Reading the interface of a minibinder against a Schistocephalus solidus protein

The starting design is a 72-residue minibinder that rests a helix and a strand against a fibronectin type-III domain-containing protein from Schistocephalus solidus. All structures and binding outcomes here are computed by a model, not measured.

Target sequence, possibly a single domain: MHLIMCLSTLIHIVLTCPKGKKTLSAGDITELKAHWLTNGLLHFTWHAEDFNMNQKKIFKVKKSPPADVWISLTEFYTFDGIDPYTMYTIEVQSIDTWGQTFGSGQNISIRLMD

Starting binder: MEEEEKLSKEEMRLIKRIAVRQAKEIPPEYSPPRAVKVARERIRKGRLRLIFLLRNKGGRTKAFSFYFQLPQ

Folding the sequences together gives this model.
Amino acid sequence: MHLIMCLSTLIHIVLTCPKGKKTLSAGDITELKAHWLTNGLLHFTWHAEDFNMNQKKIFKVKKSPPADVWISLTEFYTFDGIDPYTMYTIEVQSIDTWGQTFGSGQNISIRLMD
Amino acid sequence: MEEEEKLSKEEMRLIKRIAVRQAKEIPPEYSPPRAVKVARERIRKGRLRLIFLLRNKGGRTKAFSFYFQLPQ
Repeated sequence: MHLIMCLSTLIHIVLTCPKGKKTLSAGDITELKAHWLTNGLLHFTWHAEDFNMNQKKIFKVKKSPPADVWISLTEFYTFDGIDPYTMYTIEVQSIDTWGQTFGSGQNISIRLMD
Repeated sequence: MEEEEKLSKEEMRLIKRIAVRQAKEIPPEYSPPRAVKVARERIRKGRLRLIFLLRNKGGRTKAFSFYFQLPQ
């Protein structure tokens, strides 16, 4: 175990902390990805930045067309009944316990068959 | 009798609150949803469907379904 390594890391945090350079806020959605599963299921995963305090992870998932909305209490959602020839746009946003969005959302457009 | 469909009272209250708020946002003529009981459908594959019967000011009632993906 090395307390010295912790101190060395601490010294570098201010200057060279290789943070990937982007500034993210709580609730920001990142890494939204689509995964085609067997049996015609379309599975989406994402990452939400750390929530402040006792904030629960709640997400609004919008799939267009048609512009329908689903809620996820975790960092994924799976759709069935997907038409492989339709271009769908999926948008994910964090919402608070009152249903209001916060943080930056992310979207992705996908079609199984061209 | 089967195991997979339990939510804590706190989780269910949260889900209903979110569904009510979402219903208010979609069609302004169906707000507020205070005169309509929430009906729900069975949890299946970690998903919950809530069905709201919402009434507009003209007295028309329409059913809205809201789907929730539950945590593992």

On the binder's helix, L14, I15 and I18 meet a largely hydrophobic patch that includes target I58, I71, L73 and I95. Binder R17 hydrogen-bonds to the backbone of target T97 and, like R21, lies against target W98. On the binder's third strand, Y67 and Q69 pair backbone to backbone with target I71 and L73, while R47, on the second strand, hydrogen-bonds to the backbone of target T78.

Substitutions are always in the binder. Each trial builds on and is compared with the reference, the best design so far.

1. Problem: What follows from P32G in a loop and R47V on the second strand? Solution: The design ranks worse. The model cannot place it with confidence. Valine cannot supply arginine's side-chain hydrogen bond to target T78, and glycine may loosen the loop, although P32 has no steady target contact.

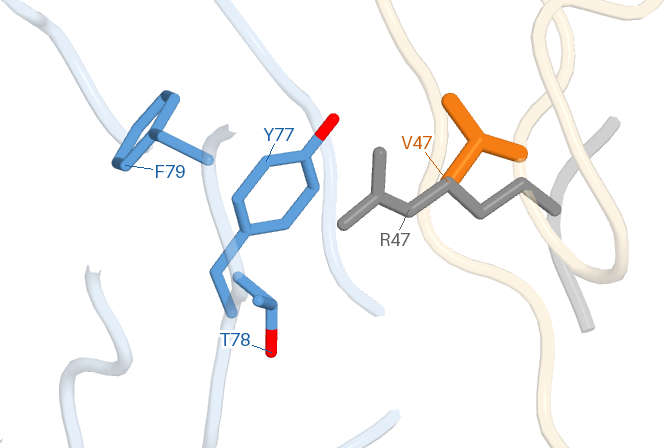
R47V near target Y77, T78 and F79, with the old side chain gray, the new one orange and target residues blue. Each close-up shows one of several predicted models, with close polar atoms joined by dashes; only those that persist from model to model count as bonds in the text.

2. Problem: How do R17H and E25L in the helix fare with P71Y in a loop? Solution: They are predicted to be harmful, leaving no reliable pose. Histidine may be too short to reach the target T97 backbone, and tyrosine may crowd target L73 where proline rested. E25 has no steady contact to lose.

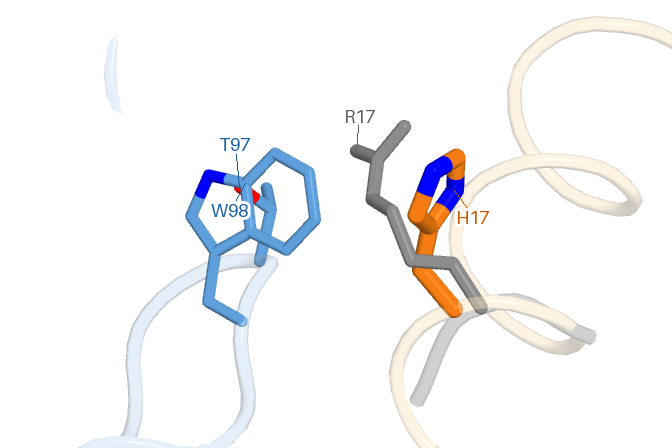
R17H beside target T97 and W98.

3. Problem: Does pairing R17E with the strand substitution Q69M help? Solution: The modelled interaction gets weaker, and the placement is uncertain. Glutamate cannot donate arginine's hydrogen bond to target T97. Methionine removes a polar amide from beside target S72, F76 and Y77. Either could be responsible.

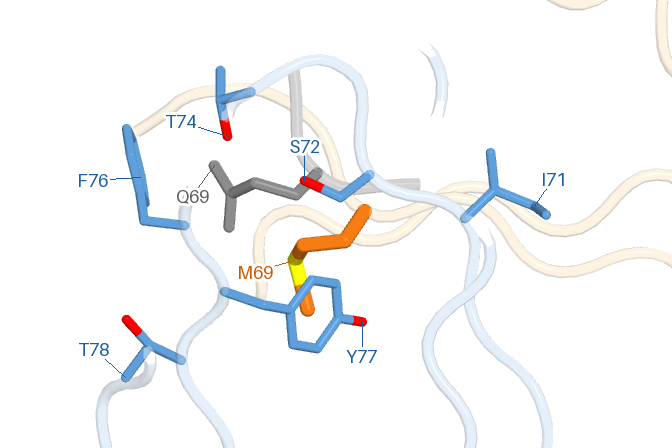
Q69M among target S72, F76, Y77 and T78.

4. Problem: What about R47K and F66I, both on strands? Solution: This design is predicted to bind better and becomes the reference. Lysine keeps the hydrogen bond to target T78 and lays its flexible chain against target Y77. I66 grazes target I71, where phenylalanine had no steady contact. Binder F68 gains target L73 and Q69 bonds to the target T78 backbone, though R21 leaves target W98. The strands seem to seat more snugly, but neither substitution is tested alone.

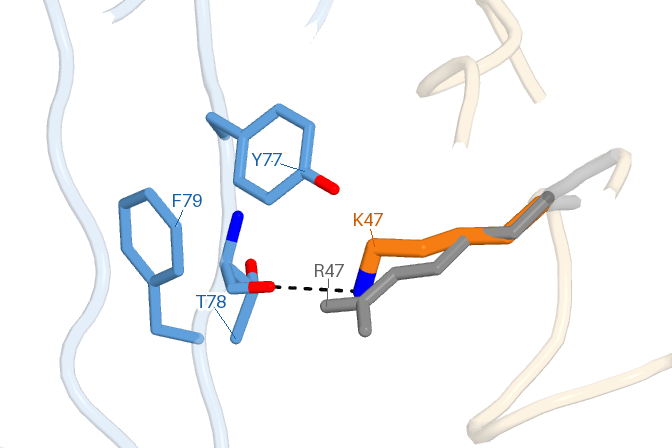
R47K beside target Y77, T78 and F79.

5. Problem: Is Q22E in the helix, with A39R on the first strand, an improvement? Solution: It ranks worse. E22 exchanges glutamine's contact with target I71 for a salt bridge to target K60, while position 39 stays clear of the target. R21 gains a hydrogen bond to target W98, but the new F68 and Q69 contacts from trial 4 disappear, which may outweigh the gains.

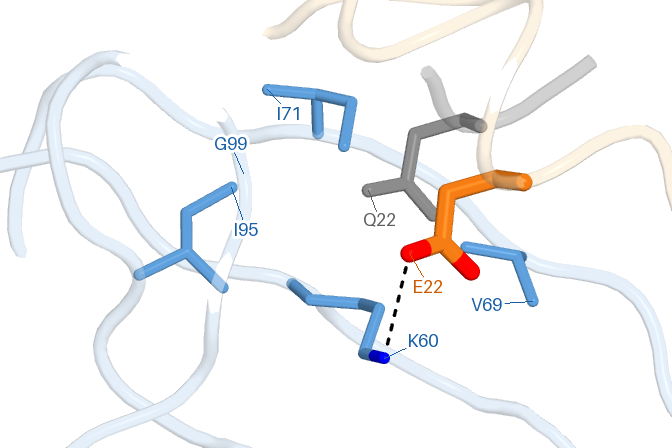
Q22E near target K60, V69 and I71.

6. Problem: How does the binder take L14F and R21K in the helix, plus L70V in a loop? Solution: It is far less likely to bind, by the model, which finds no dependable pose. Phenylalanine may fit poorly where leucine meets target K56, I58 and T97. Lysine offers less surface than arginine to target G99 and Q100, and valine shortens a side chain that only brushes the target.

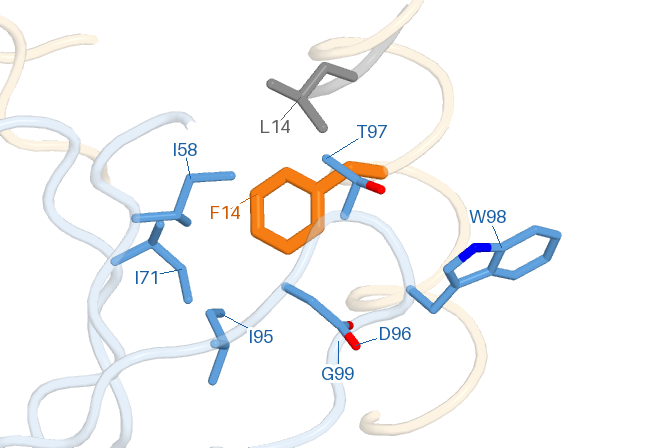
L14F near target I58, I95 and T97.

7. Problem: What do R44Q in a loop and F68V and Q69N on the third strand do? Solution: Together they are predicted to be harmful. The smaller V68 keeps target I71 but loses target L73. N69 preserves the backbone pairing and hydrogen-bonds to target S72, T74 and F76, but no longer to T78. Position 44 makes no steady contact. Binder I18 and Q22 also leave target I71, so the new polar contacts may not repay the lost packing.

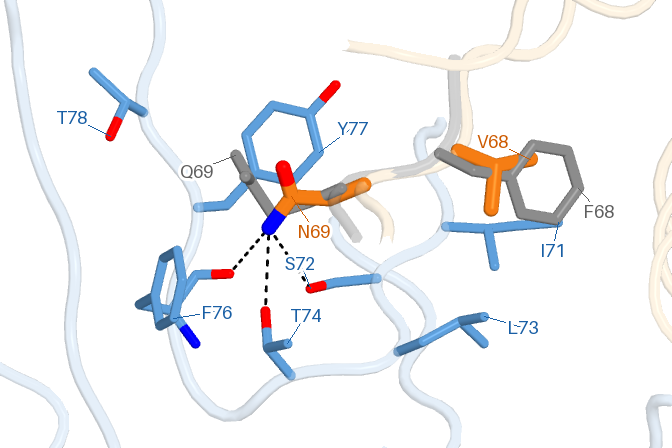
Q69N and F68V near target I71, S72, L73, T74 and F76.

8. Problem: Where do L14V, Q69D and P71D lead? Solution: The design ranks far worse, with no trustworthy placement. Valine may fall short of target I58. Aspartate cannot donate glutamine's hydrogen bond to target T78, and the other aspartate puts a charge where proline touched target L73 and T74.

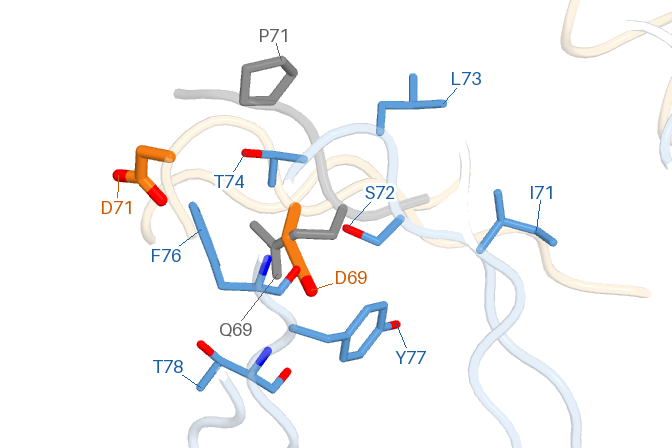
Q69D and P71D, laid onto the earlier design's pose, near target L73, T74, F76 and T78.

9. Problem: What is the effect of R17L and Q22R in the helix with Y67H on the third strand? Solution: The modelled interaction weakens. L17 touches target T97 but loses the hydrogen bond and the contact with target W98. R22 loses target I71 and may be repelled by target K60. H67 retains tyrosine's contact with target W70 and its backbone pairing, so the helix seems the likelier cause.

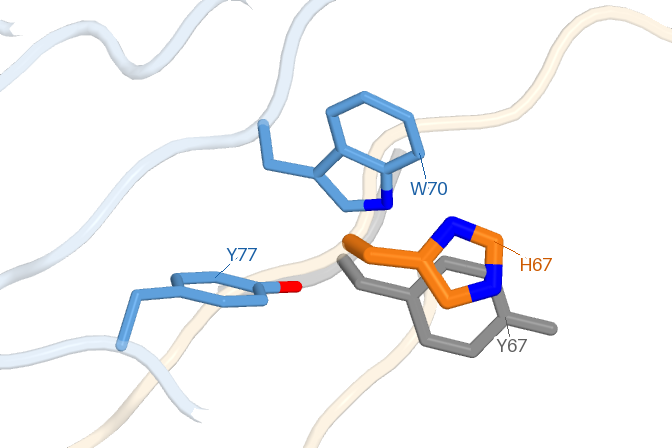
Y67H beside target W70 and Y77.

10. Problem: How does Q22E do alongside Y67V and P71T? Solution: The variant is predicted to bind worse. E22 again pairs with target K60, and V67 keeps target W70 and the backbone pairing. T71 holds target L73 but loses T74. Binder I15 and F68 both leave target L73, and Q69 loses target T78, suggesting a looser fit along this edge.

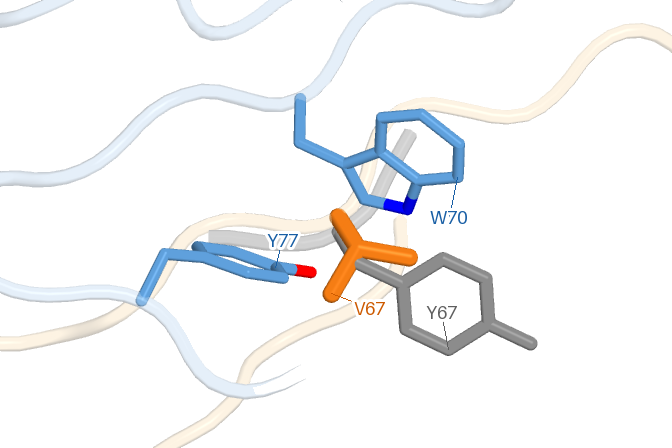
Y67V beside target W70 and Y77.

11. Problem: What happens with R44E in a loop and A63V and Y67P on the third strand? Solution: They are predicted to be very harmful, and no convincing pose emerges. R44 and A63 have no steady target contacts, so suspicion falls on proline, which lacks the backbone NH used in strand pairing and displaces the tyrosine that met target W70.

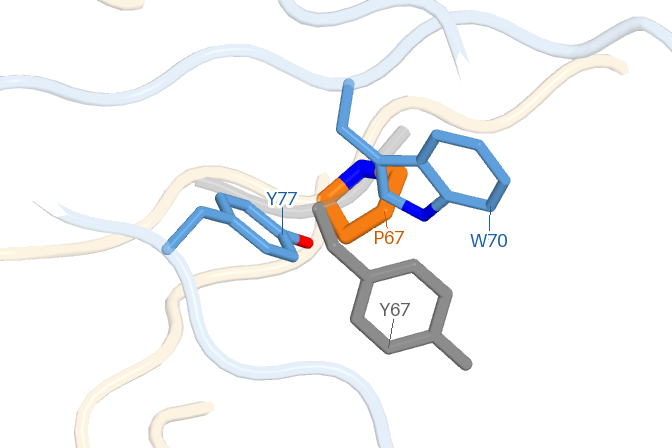
Y67P beside target W70 and Y77.

12. Problem: Does R21H, with the loop substitutions S31A and E41R, change the ranking? Solution: It ranks worse. H21 trades arginine's contacts with target G99 and Q100 for contact and a hydrogen bond with target W98. Neither loop position engages the target, before or after. Binder F68 loses target L73, a possible contributor.

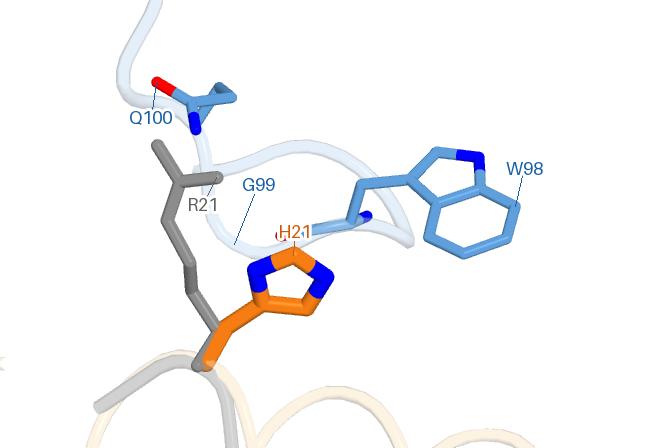
R21H near target W98, G99 and Q100.

13. Problem: And R21H with the loop substitutions R44P and L70M? Solution: By the model, this design is less likely to bind. H21 bonds to target W98 while keeping G99 and Q100. P44 newly touches target D80, and M70 settles against target L73, which leucine only skimmed. These contacts do not explain the decline.

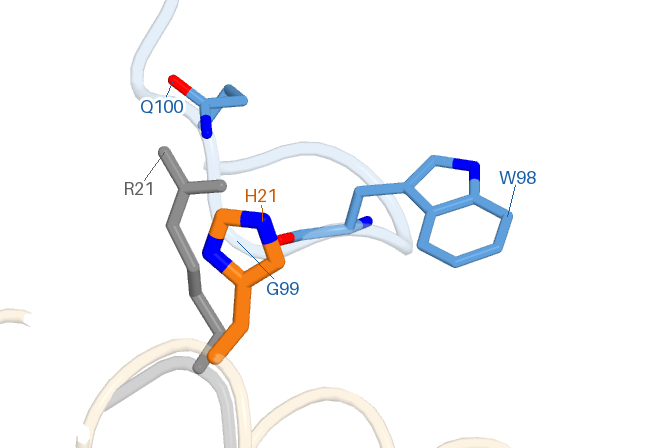
R21H beside target W98, G99 and Q100.

14. Problem: How do R44H, Q69L and P71M fare? Solution: The modelled interaction gets much weaker, with no well-defined pose. Leucine cannot make glutamine's side-chain hydrogen bond to target T78, and methionine removes proline's rigidity beside target L73 and T74. R44 has no steady contact to forfeit.

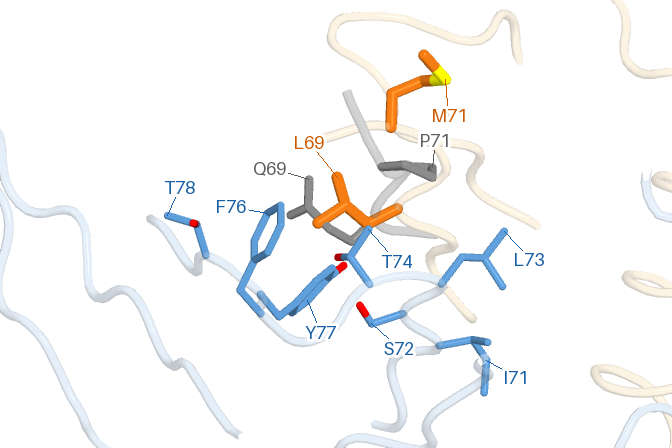
Q69L and P71M near target L73, T74, F76 and T78.

15. Problem: What do R44P and L70M do without R21H? Solution: The pair ranks worse, so it can lower the ranking without the histidine. P44 makes no steady contact here. M70 again meets target L73, and R21 bonds to target W98, but binder F68 loses target L73. Since F68 stays put in trial 13, that loss cannot explain both results.

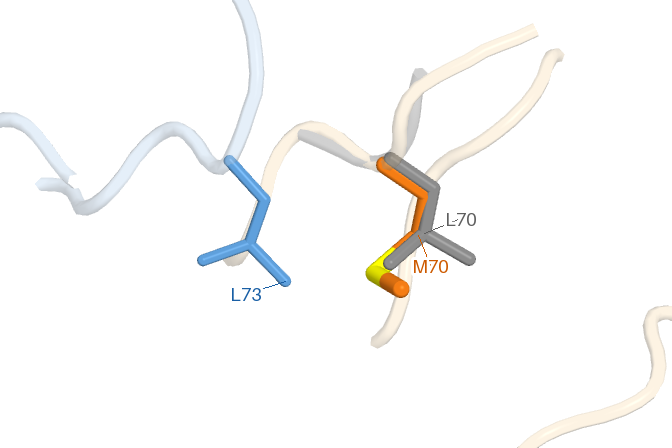
L70M beside target L73.

16. Problem: What comes of R17K with Q69D? Solution: The design is predicted to bind far worse and cannot be placed reliably. Lysine keeps the charge but lacks arginine's flat guanidinium group, which may suit target W98 and T97. Aspartate again removes the donor for target T78. Their effects cannot be separated.

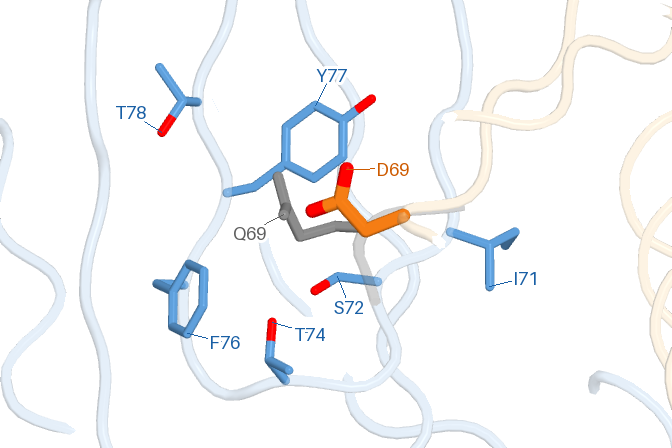
Q69D among target S72, F76, Y77 and T78.

17. Problem: How does Q22E perform with I26Q in the helix and P27H in the adjoining loop? Solution: The design ranks far better and becomes the reference. E22 gives up target I71, forms its salt bridge with target K60 and now also rests against target V69. Q26 lightly touches target V69, where isoleucine had no steady contact; position 27 stays off the target. R21 gains a hydrogen bond to target W98, and I66 closes onto target I71. The salt bridge also appears in trials 5 and 10, so it is insufficient alone. Changing the helix end may let it form while the F68 and Q69 contacts survive.

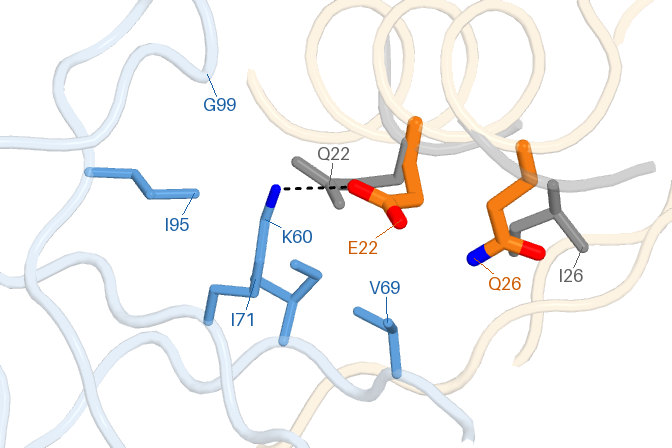
Q22E and I26Q near target K60, V69 and I71.

18. Problem: What results from R17I, R44K and F68Y? Solution: The modelled interaction is much weaker. I17 keeps target W98 but cannot supply the hydrogen bond to target T97. Y68 retains target I71 and L73, and K44 gains a salt bridge with target D80. Although the third strand adds contacts with target V69, the helix loses ground: I15 leaves target L73, I18 leaves target I58, and E25 loses a salt bridge with target K60. Removing R17 may have unseated it.

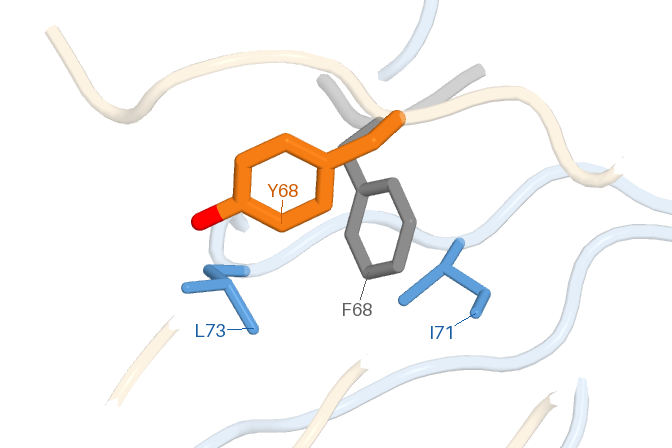
F68Y beside target I71 and L73.

The best design overall comes from trial 17 and carries Q22E, I26Q, P27H, R47K and F66I. It ranks far better than the start, and its predicted interface is confident.

Final binder: MEEEEKLSKEEMRLIKRIAVREAKEQHPEYSPPRAVKVARERIRKGKLRLIFLLRNKGGRTKAFSIYFQLPQ

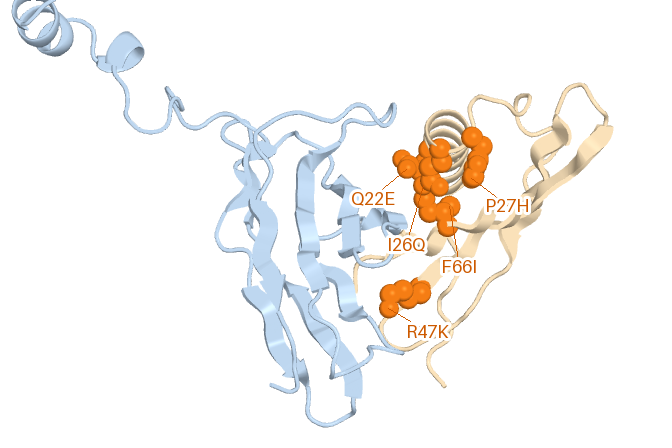
The final complex, with the target pale blue, the binder pale orange and side chains that differ from the start as orange spheres.

Because substitutions come in groups, preferences at single positions remain inferences. On the helix, the predictions favor aliphatic L14, I15 and I18 against target I58, I71, L73 and I95, and arginines at 17 and 21 along the target loop from T97 to Q100. Glutamates at 22 and 25 complement target K60, though E22 ranks well only alongside Q26 and H27.

On the strands, the predictions favor backbone pairing through Y67 and Q69, with hydrophobic I66 and F68 covering target I71 and F68 reaching target L73. K47 and Q69 supply long hydrogen-bond donors for the target T78 backbone, and binder P71 rests on target L73.

They argue against proline in the pairing strand, acidic or hydrophobic replacements for Q69, and changes to L14, R17 or P71. An added salt bridge or hydrogen bond is a poor trade, by the model, when the packing around target I71 and L73 loosens.